# Nanobody Side Chains on a Bacteroidaceae TIR Domain

Target, TIR domain-containing protein from Bacteroidaceae: MNIFVSYTTKDSEVTLHRLNEISIKLRQIGYVYIDIIHNNSQDKQKRVFEELDNSDVIILIISNNVYNSKWVIKEIERAYKQFTPIVPFTINEIINSKTETLYIKIHSLSEKYKQINHVLSIE

Starting nanobody, numbered sequentially along the chain: QVQLVESGGGLVQPGGSLRLSCAASRSILGSLSMGWYRQAPGKERESVASHILGVIIKYADSVKGRFTISRDNAKNTVYLQMNSLKPEDTAVYYCTTLSWTEPEPSWGQGTQVTVSS

Computed backbone of the complex, before any changes:
């Protein structure tokens, strides 16, 4: 499972240290891309979109300013157009969950996300 | 269950404007979606506008260009700015939120919008 993590550092709880803890936890489940940790390319934007386009799920880190980040907005919009599931977690929900529970919850939230157009009934 | 309280409805002339507000009793930051539905007398409830993941905005074709949905996460509030109102916009407008864990949306009690001369 290829996991892309979308986040903003505009919120003080979203630090490199905490993102490293998230990476360690999620690597028990699949391949993990977190831009601040894994992007050492010369064209950083191209690398982000390549990893996003190859992802099976987007984990959106919920923090107060997450939807005020232009980068997060671009990632959400691109994933939505490609029908890639976007599922929410706080930092603590990831770090404090057992691996099996976290895997099941990612799957459950992904299935809920996929039903969104049916529930909203907007053409 | 989250409680949703709509306000801002009323009587307005055609071509007029209204701004609806929906205050939520819990944080809306992590909601899958929030939006507005309306129901005219004798008609099925229909979607008007929705805000998915705080980023994706969808409108019914009948309101595109006239209505604007927005949200203020700090105030747990969603807004619907309605411009160029027409008599066919007359309805009870409901705020709704779709959580990640509940099978069905939560609904407010609604606010009446009447567009008449």
């Amino acid at each position: 499972m290829n996991i892309f993590v979308s986040y903003t550092t505009k919120d003080s709880e979203v630090t490199l240290h905490r993102l490293n803890e998230i990476s360690i936890k999620l690597r028990q489940i699949g391949y993990v891309y977190i831009d601040i940790i894994h992007n050492n390319s010369q064209d950083k934007q191209k690398r982000v979109f390549e990893e996003l386009d190859n992802s099976d799920v987007i984990i959106l880190i919920i923090s107060n300013n997450v939807y005020n980040s232009k980068w997060v907005i671009k990632e959400i919009e691109r994933a939505y157009k490609q029908f890639t599931p976007i599922v929410p977690f706080t930092i603590n929900e990831i770090i404090n969950s057992k691996t099996e529970t976290l895997y099941i919850k990612i799957h459950s939230l992904s299935e809920k996300y996929k039903q969104i157009n049916h529930v909203l009934s907007i053409e | 269950q989250v409680q949703l309280v709509e306000s801002g409805g009323g009587l307005v002339q055609p071509g007029g404007s209204l701004r609806l507000s929906c205050a939520a009793s819990r944080s809306i930051l992590g909601s899958l979606s929030m939006g507005w539905y309306r129901q005219a007398p004798g008609k099925e409830r229909e979607s008007v506008a929705s805000h998915i993941l705080g980023v994706i905005i969808k409108y019914a074709d009948s309101v595109k260009g006239r209505f604007t949905i927005s949200r203020d996460n700090a105030k747990n509030t969603v807004y619907l700015q309605m411009n160029s109102l027409k008599p066919e916009d007359t309805a009870v407008y409901y705020c709704t939120t779709l959580s990640w864990t509940e099978p069905e949306p939560s609904w407010g009690q609604g606010t009446q919008v009447t567009v008449s001369s």

The structures and the binding verdicts below were all computed; none was measured in a laboratory.

## The second loop over the target's Ile76 to Tyr80 helix and Ile86 strand

The first mutant put tyrosine in place of Ile56, in the binder's second loop (CDR2). In the incumbent, at this point the starting design, Ile56 lay against the target's Ile76, Glu77 and Tyr80, all on one helix.

Bottom line on tyrosine in place of Ile56: much poorer predicted binding, so the incumbent stood. The model did not settle Tyr56 into any dependable contact with the target. A likely reason is size, since a tyrosine ring is much bulkier than the isoleucine side chain it replaced.

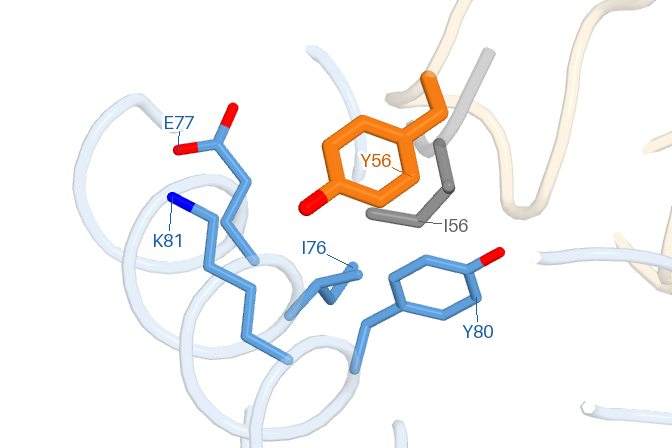
Tyrosine in place of the binder's Ile56, near the target's Ile76, Glu77, Tyr80 and Lys81, with the old side chain in gray, the new one in orange and the target's residues in blue. Only one of the repeated predictions is pictured each time, with dashes for its possible hydrogen bonds; the text follows the consensus of the predictions, so the two can differ.

The next mutant carried tryptophan in place of Leu53, also in the second loop. Leu53 rested on the target's Ile86 and Tyr113, and its backbone hydrogen-bonded to the target's Tyr67.

Change: tryptophan in place of Leu53. Effect on the binder's predicted hold on the target: much looser, and the replacement was dropped. Trp53 reached more of the target, touching Leu60, Tyr67, Ile76, Ile86 and Pro88, but the backbone bond to Tyr67 was gone. Elsewhere, the binder's Tyr37 lost its hydrogen bond to the backbone of the target's Leu120. The large ring system probably disturbed its surroundings more than its added contacts repaid.

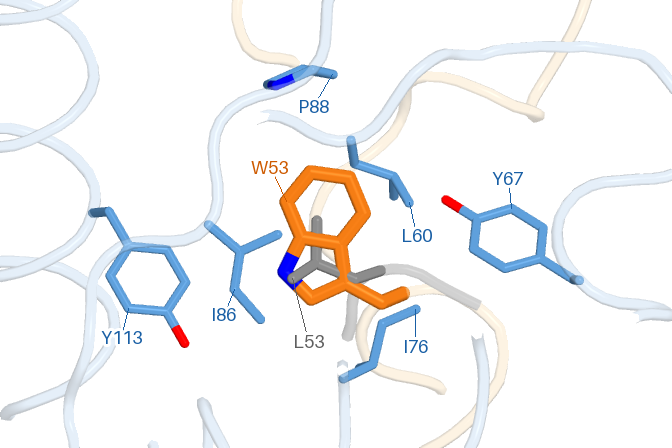
Tryptophan in place of the binder's Leu53, near the target's Leu60, Tyr67, Ile76, Ile86, Pro88 and Tyr113.

A double mutant followed, with leucine in place of Ile52 in the second loop and glycine in place of Leu98 in the third (CDR3). Ile52 touched the target's Tyr80, Ile116 and Leu120, while Leu98 covered the target's Lys112 and Val119.

With both replacements introduced, the predicted affinity of the binder for the target fell, and the incumbent was kept. Leu52 held on to Tyr80 and Leu120 but traded Ile116 for Tyr113. Gly98 made no lasting contact, and the binder's Trp100 let go of Lys112. Glycine has no side chain to offer, which may have contributed, but the pair was never separated.

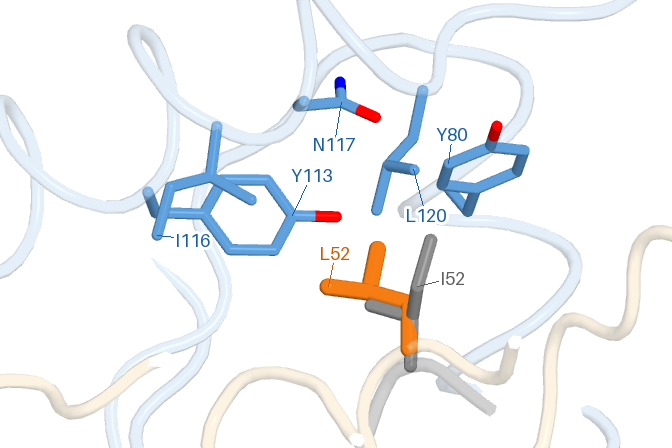
Leucine in place of the binder's Ile52, near the target's Tyr80, Tyr113, Ile116, Asn117 and Leu120.

Another double mutant had phenylalanine in place of Leu53 and threonine in place of Leu98. The old contacts were those already described: Leu53 with the target's Ile86, Tyr113 and, through its backbone, Tyr67; Leu98 with Lys112 and Val119.

Bottom line on this pair: far poorer binding, by prediction, and neither replacement was carried forward. Phe53 met the target's Leu60, Tyr67, Ile86 and Tyr113, yet the backbone bond to Tyr67 disappeared. Thr98 touched only Ile116. Extra bulk at 53 and a smaller, more polar side chain at 98 could each have cost something; the result does not say which mattered more.

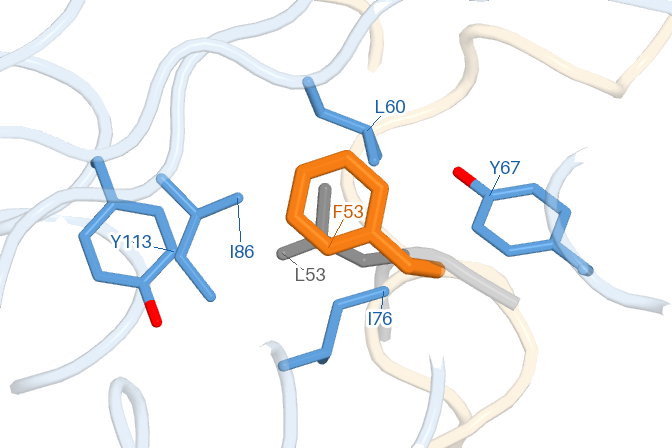
Phenylalanine in place of the binder's Leu53, near the target's Leu60, Tyr67, Ile76, Ile86 and Tyr113.

## The first loop beside the target's Lys112 and Ile116

This mutant placed lysine at Leu32, in the binder's first loop (CDR1). Leu32 had been lying against the target's Lys112 and Ile116.

Change: lysine in place of Leu32. Effect on the binder's expected hold on the target: much looser, leaving the incumbent unchanged. The model found no reliable placement for Lys32 on the target. The simplest inference is charge: the replacement set a positive side chain near the target's own positive Lys112.

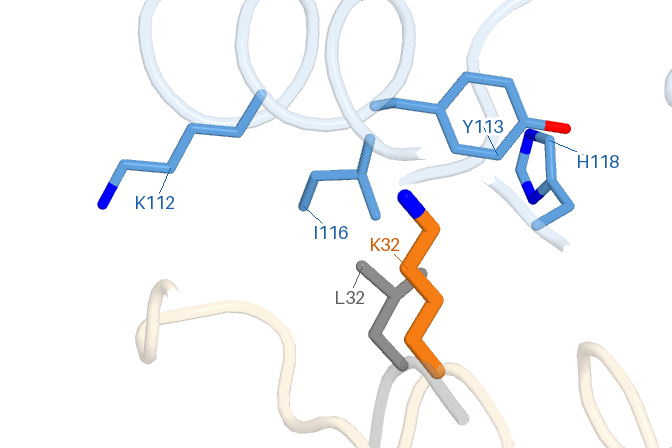
Lysine in place of the binder's Leu32, near the target's Lys112, Tyr113, Ile116 and His118.

## The second loop between the target's two helices

Here phenylalanine replaced Ile52 and isoleucine replaced Leu53. Ile52 touched the target's Tyr80, Ile116 and Leu120; Leu53 touched Ile86 and Tyr113 and bonded through its backbone to Tyr67.

With these two replacements introduced, the predicted affinity held steady, and the incumbent was retained. Phe52 kept all its predecessor's contacts and added the target's Tyr113 and Asn117. Ile53 kept only Ile86. The broader reach of Phe52 may have offset what was lost at 53, though the two were not tested apart.

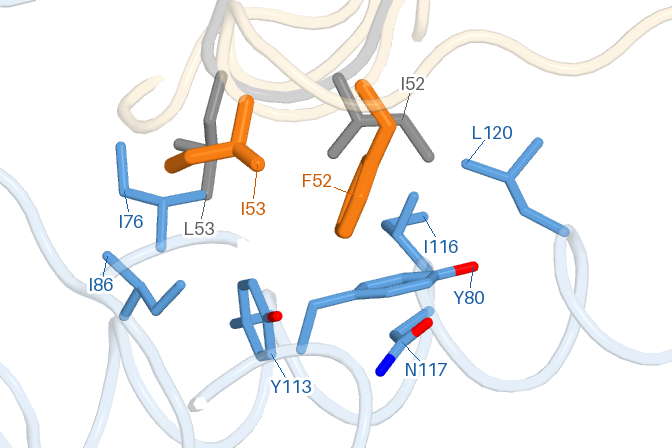
Phenylalanine in place of the binder's Ile52 and isoleucine in place of Leu53, near the target's Ile76, Tyr80, Ile86, Tyr113, Ile116, Asn117 and Leu120.

Next came serine in place of Leu53, with the same leucine contacts at stake: the target's Ile86 and Tyr113, plus the backbone bond to Tyr67.

Bottom line on serine in place of Leu53: poorer modelled binding, and Leu53 stayed. Ser53 only grazed the target's Tyr67, Ile76 and Tyr113. Other binder residues made new contacts, including a backbone hydrogen bond from Ser99 to Lys112, without rescuing the prediction. Serine is small and polar, so it probably gave this oily patch too little to hold.

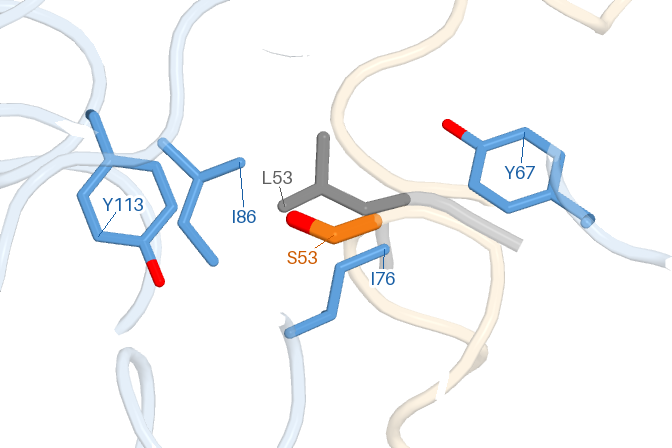
Serine in place of the binder's Leu53, near the target's Tyr67, Ile76, Ile86 and Tyr113.

The following double mutant had phenylalanine in place of Ile56 and glutamine in place of Glu102, in the third loop. Ile56 touched the target's Ile76, Glu77 and Tyr80, and the backbone of Glu102 hydrogen-bonded to the target's Lys112.

Change: phenylalanine for Ile56 with glutamine for Glu102. Effect on the binder's predicted hold on the target: much looser, so both were set aside. Phe56 kept the old contacts and added Ile122, and the backbone bond from position 102 survived. What did vanish was the negative charge of Glu102 near the positive Lys112, a plausible cost, although the replacement at 56 may share the blame.

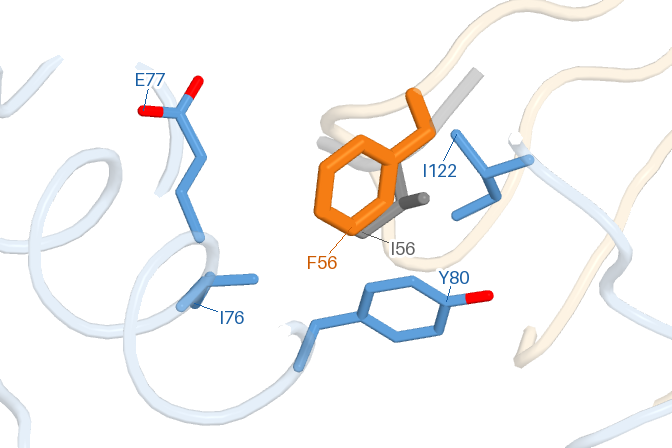
Phenylalanine in place of the binder's Ile56, near the target's Ile76, Glu77, Tyr80 and Ile122.

## The edge at the target's Val119 to Ile122

This mutant combined leucine in place of Ser50, in the second loop, with isoleucine in place of Pro105, in the third. Neither old residue did much: Ser50 made slight contact with the target's Ile122, and Pro105 with Val119.

With the two replacements introduced, the predicted affinity of the binder for the target rose, and this mutant became the incumbent. Leu50 now lay against the target's Leu120, while Ile105 had no steady contact. A larger oily side chain facing Leu120 probably helped, but the share owed to Ile105 is unknown. The gain came even though Tyr37 lost its hydrogen bond to Leu120's backbone.

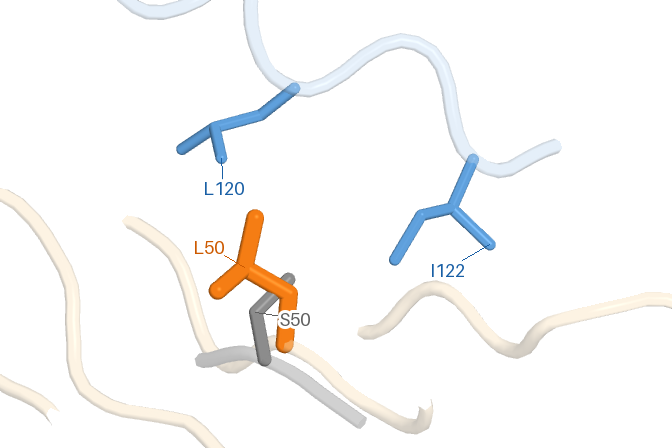
Leucine in place of the binder's Ser50, near the target's Leu120 and Ile122.

On the new incumbent, phenylalanine replaced Tyr59, at the end of the second loop. Tyr59 came only lightly into contact with the target's Ile122 and Glu123.

Bottom line on phenylalanine in place of Tyr59: binding unaffected, according to the prediction, and the incumbent kept its tyrosine. Phe59 still brushed Ile122 but no longer Glu123. The two side chains differ by one hydroxyl group, which seems to have counted for little at so marginal a position.

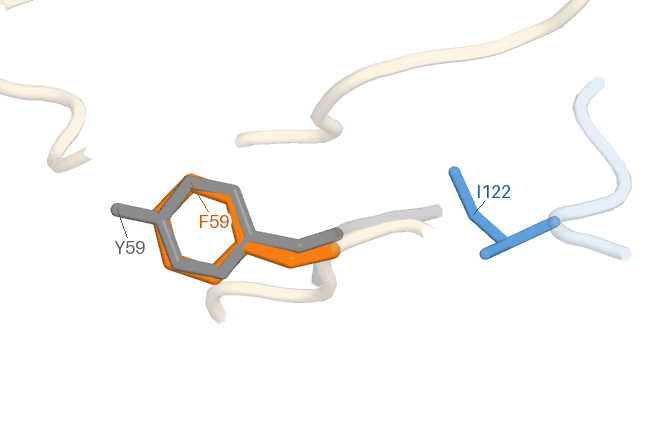
Phenylalanine in place of the binder's Tyr59, near the target's Ile122.

## The first loop at the target's Asn64 and Tyr67

Alanine then took the place of Leu29, in the first loop. In the incumbent, Leu29 covered the target's Asn64 and Tyr67.

Change: alanine in place of Leu29. Effect on the binder's computed hold on the target: much looser, and the replacement was not kept. Ala29 formed a backbone hydrogen bond to Tyr67, but its side chain no longer covered the target. Alanine is far smaller than leucine, and the lost oily surface is the likely reason.

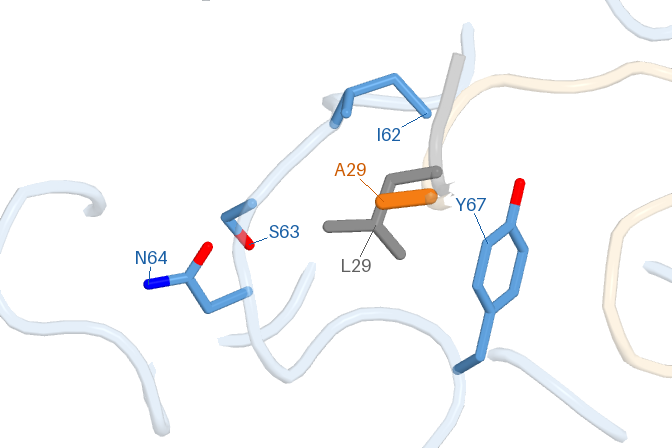
Alanine in place of the binder's Leu29, near the target's Ile62, Ser63, Asn64 and Tyr67.

## The centre, from the target's Ile76 and Ile86 to Lys112

A further double mutant had methionine in place of Leu53 and glutamine in place of Glu102. Leu53 now touched the target's Ile76 and Ile86 and kept its backbone bond to Tyr67; Glu102 still bonded through its backbone to Lys112.

With this pair introduced, the expected affinity of the binder for the target fell sharply, and the incumbent was unchanged. Met53 lost only Ile76, and both backbone bonds remained. These small contact changes do not explain so large a drop. Loss of the negative charge near Lys112 is again a candidate, but it was not isolated from the change at 53.

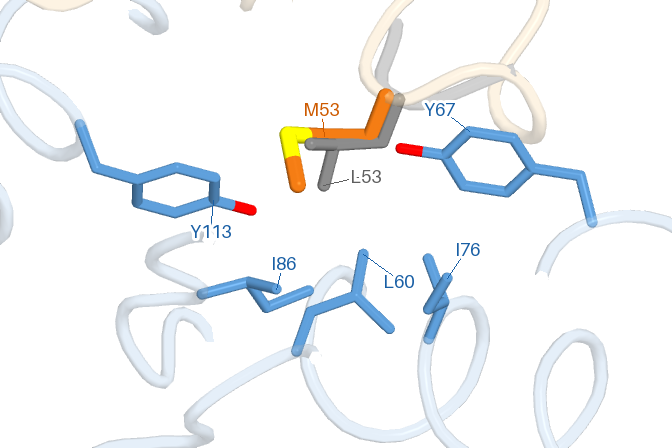
Methionine in place of the binder's Leu53, near the target's Leu60, Tyr67, Ile76, Ile86 and Tyr113.

The next mutant had tyrosine in place of Trp100, in the third loop. Trp100 lay on the target's Val87, Pro88 and Tyr113, and its backbone hydrogen-bonded to Lys112.

Bottom line on tyrosine in place of Trp100: improved predicted binding, and the mutant became the incumbent. Tyr100 kept Val87, Pro88 and Tyr113, added Leu109, and formed a side-chain hydrogen bond to the backbone of Ile86. The backbone bond to Lys112 was lost. Tyrosine probably suited this site by pairing an aromatic ring with a hydroxyl group able to hydrogen-bond.

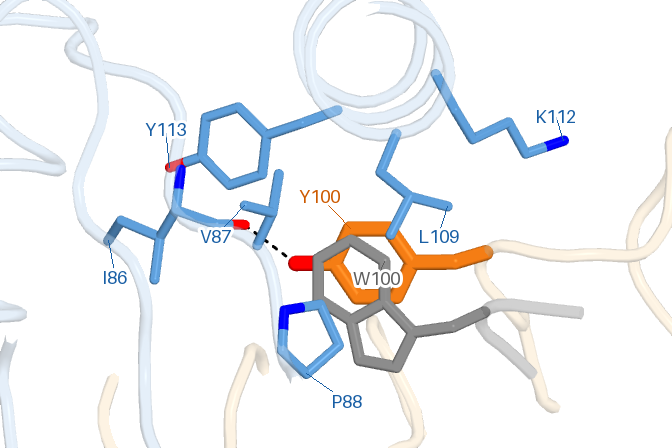
Tyrosine in place of the binder's Trp100, near the target's Ile86, Val87, Pro88, Leu109, Lys112 and Tyr113.

## The first loop at the target's Ile62 to Tyr67

Position 29 was changed again, this time with tyrosine in place of Leu29, which now rested on the target's Ile62 and Tyr67.

Change: tyrosine in place of Leu29. Effect on the binder's predicted hold on the target: much looser, so Leu29 remained. On paper Tyr29 gained a great deal: contact with Ile62, Ser63, Asn64, Val66 and Tyr67, plus side-chain hydrogen bonds to the backbones of Ser63 and Asn64. Those contacts do not account for the result, though Leu53 did lose its backbone bond to Tyr67.

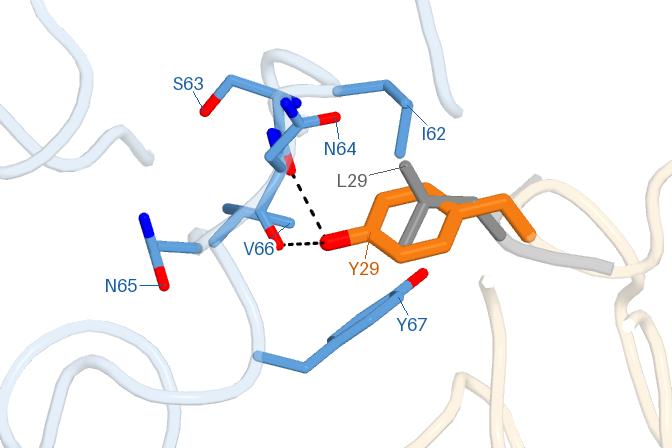
Tyrosine in place of the binder's Leu29, near the target's Ile62, Ser63, Asn64, Asn65, Val66 and Tyr67.

Then came serine in place of Leu29 together with alanine in place of Ile52. Leu29 touched the target's Ile62 and Tyr67, and Ile52 touched Tyr80.

With both introduced, the modelled affinity of the binder for the target dropped steeply, and neither was carried forward. Ser29 had only a faint contact with Tyr67, and Ala52 only a faint one with Leu120. Both replacements removed oily bulk, which probably explains the fall, although their separate costs are unknown.

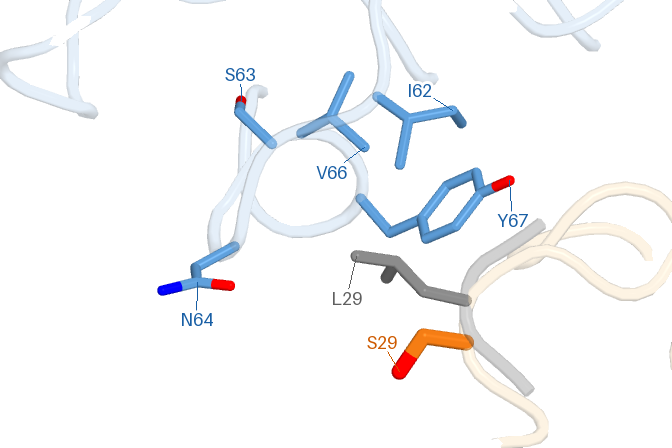
Serine in place of the binder's Leu29, near the target's Ile62, Ser63, Asn64, Val66 and Tyr67.

## The second loop around the target's Tyr67

This mutant put phenylalanine in place of Gly54, at the tip of the second loop. Gly54 had made only passing contact with the target's Tyr67.

Bottom line on phenylalanine in place of Gly54: improved binding, as predicted, and a new incumbent. Phe54 lay against Tyr67, probably a favorable meeting of two aromatic side chains. The binder's Arg71 also reached Tyr67, forming a side-chain hydrogen bond to its backbone. Leu53 gave up its own backbone bond there but touched Tyr67 with its side chain.

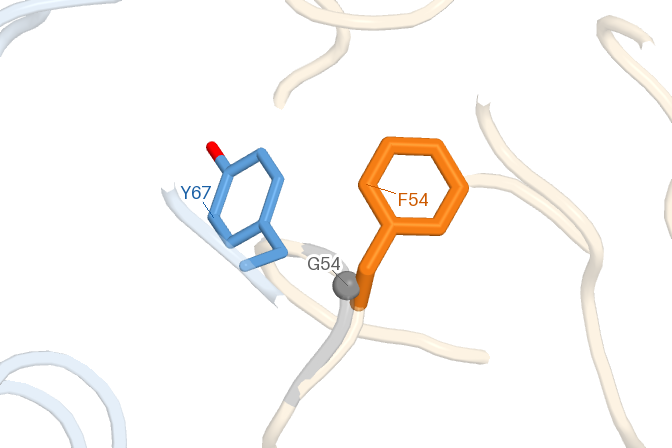
Phenylalanine in place of the binder's Gly54, near the target's Tyr67.

One more mutant set tyrosine in place of Leu53, which now touched the target's Tyr67, Ile76 and Ile86.

Change: tyrosine in place of Leu53. Effect on the binder's predicted hold on the target: much looser, and the incumbent stayed. Tyr53 touched Ile76, Ile86 and Tyr113 and formed a side-chain hydrogen bond to Ile86's backbone, but it lost Tyr67. Tyr37 also lost its bond to Leu120's backbone. The bulkier, more polar side chain was probably a poor match for a place that leucine filled well.

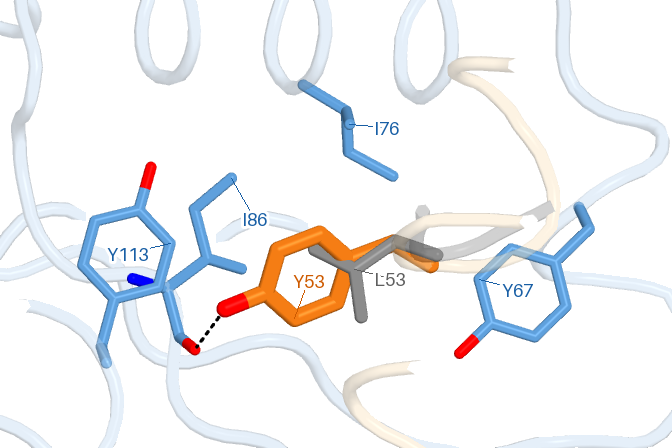
Tyrosine in place of the binder's Leu53, near the target's Tyr67, Ile76, Ile86 and Tyr113.

## The whole interface

Best design, with Leu50, Phe54, Tyr100 and Ile105 replacing the starting residues: QVQLVESGGGLVQPGGSLRLSCAASRSILGSLSMGWYRQAPGKERESVALHILFVIIKYADSVKGRFTISRDNAKNTVYLQMNSLKPEDTAVYYCTTLSYTEPEISWGQGTQVTVSS

This design was predicted to bind far better than the starting nanobody.

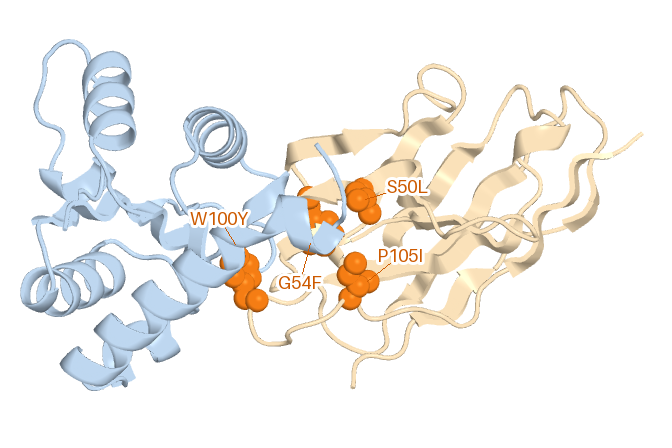
The whole final complex, with the target in pale blue, the binder in pale orange, and the side chains that differ from the start as orange spheres.

## What this target wants from a binder

The predictions favor a mostly oily surface, with side chains sized to their sites. Leucine is favored at 29, against Ile62 and Tyr67: alanine and tyrosine each failed there alone, and serine failed in a pair. Leucine is also favored at 53, beside Tyr67, Ile76 and Ile86. Tryptophan, serine and tyrosine all did worse there alone, while isoleucine was tolerated alongside Phe52. At 32, near Lys112, an oily side chain is preferred to a positive one.

Ile56 is best left alone, since tyrosine failed there; phenylalanine was tried only in a losing pair. At 52, isoleucine remains the safe choice and phenylalanine may be acceptable, while the evidence against leucine and alanine comes from pairs. Leu98 is also worth keeping, though glycine and threonine were likewise tested only in pairs.

Aromatic side chains are favored in two places: tyrosine at 100, by Ile86, Pro88 and Tyr113, and phenylalanine at 54, against Tyr67. Leucine at 50, facing Leu120, came with a gain shared with Ile105. Keeping Glu102 near Lys112 is prudent, because both mutants that lost its charge did much worse, though each carried a second change.

The broadest caution is that more contacts did not guarantee a better prediction. Large or polar replacements at 29 and 53 gained new contacts, even hydrogen bonds, and still did much worse.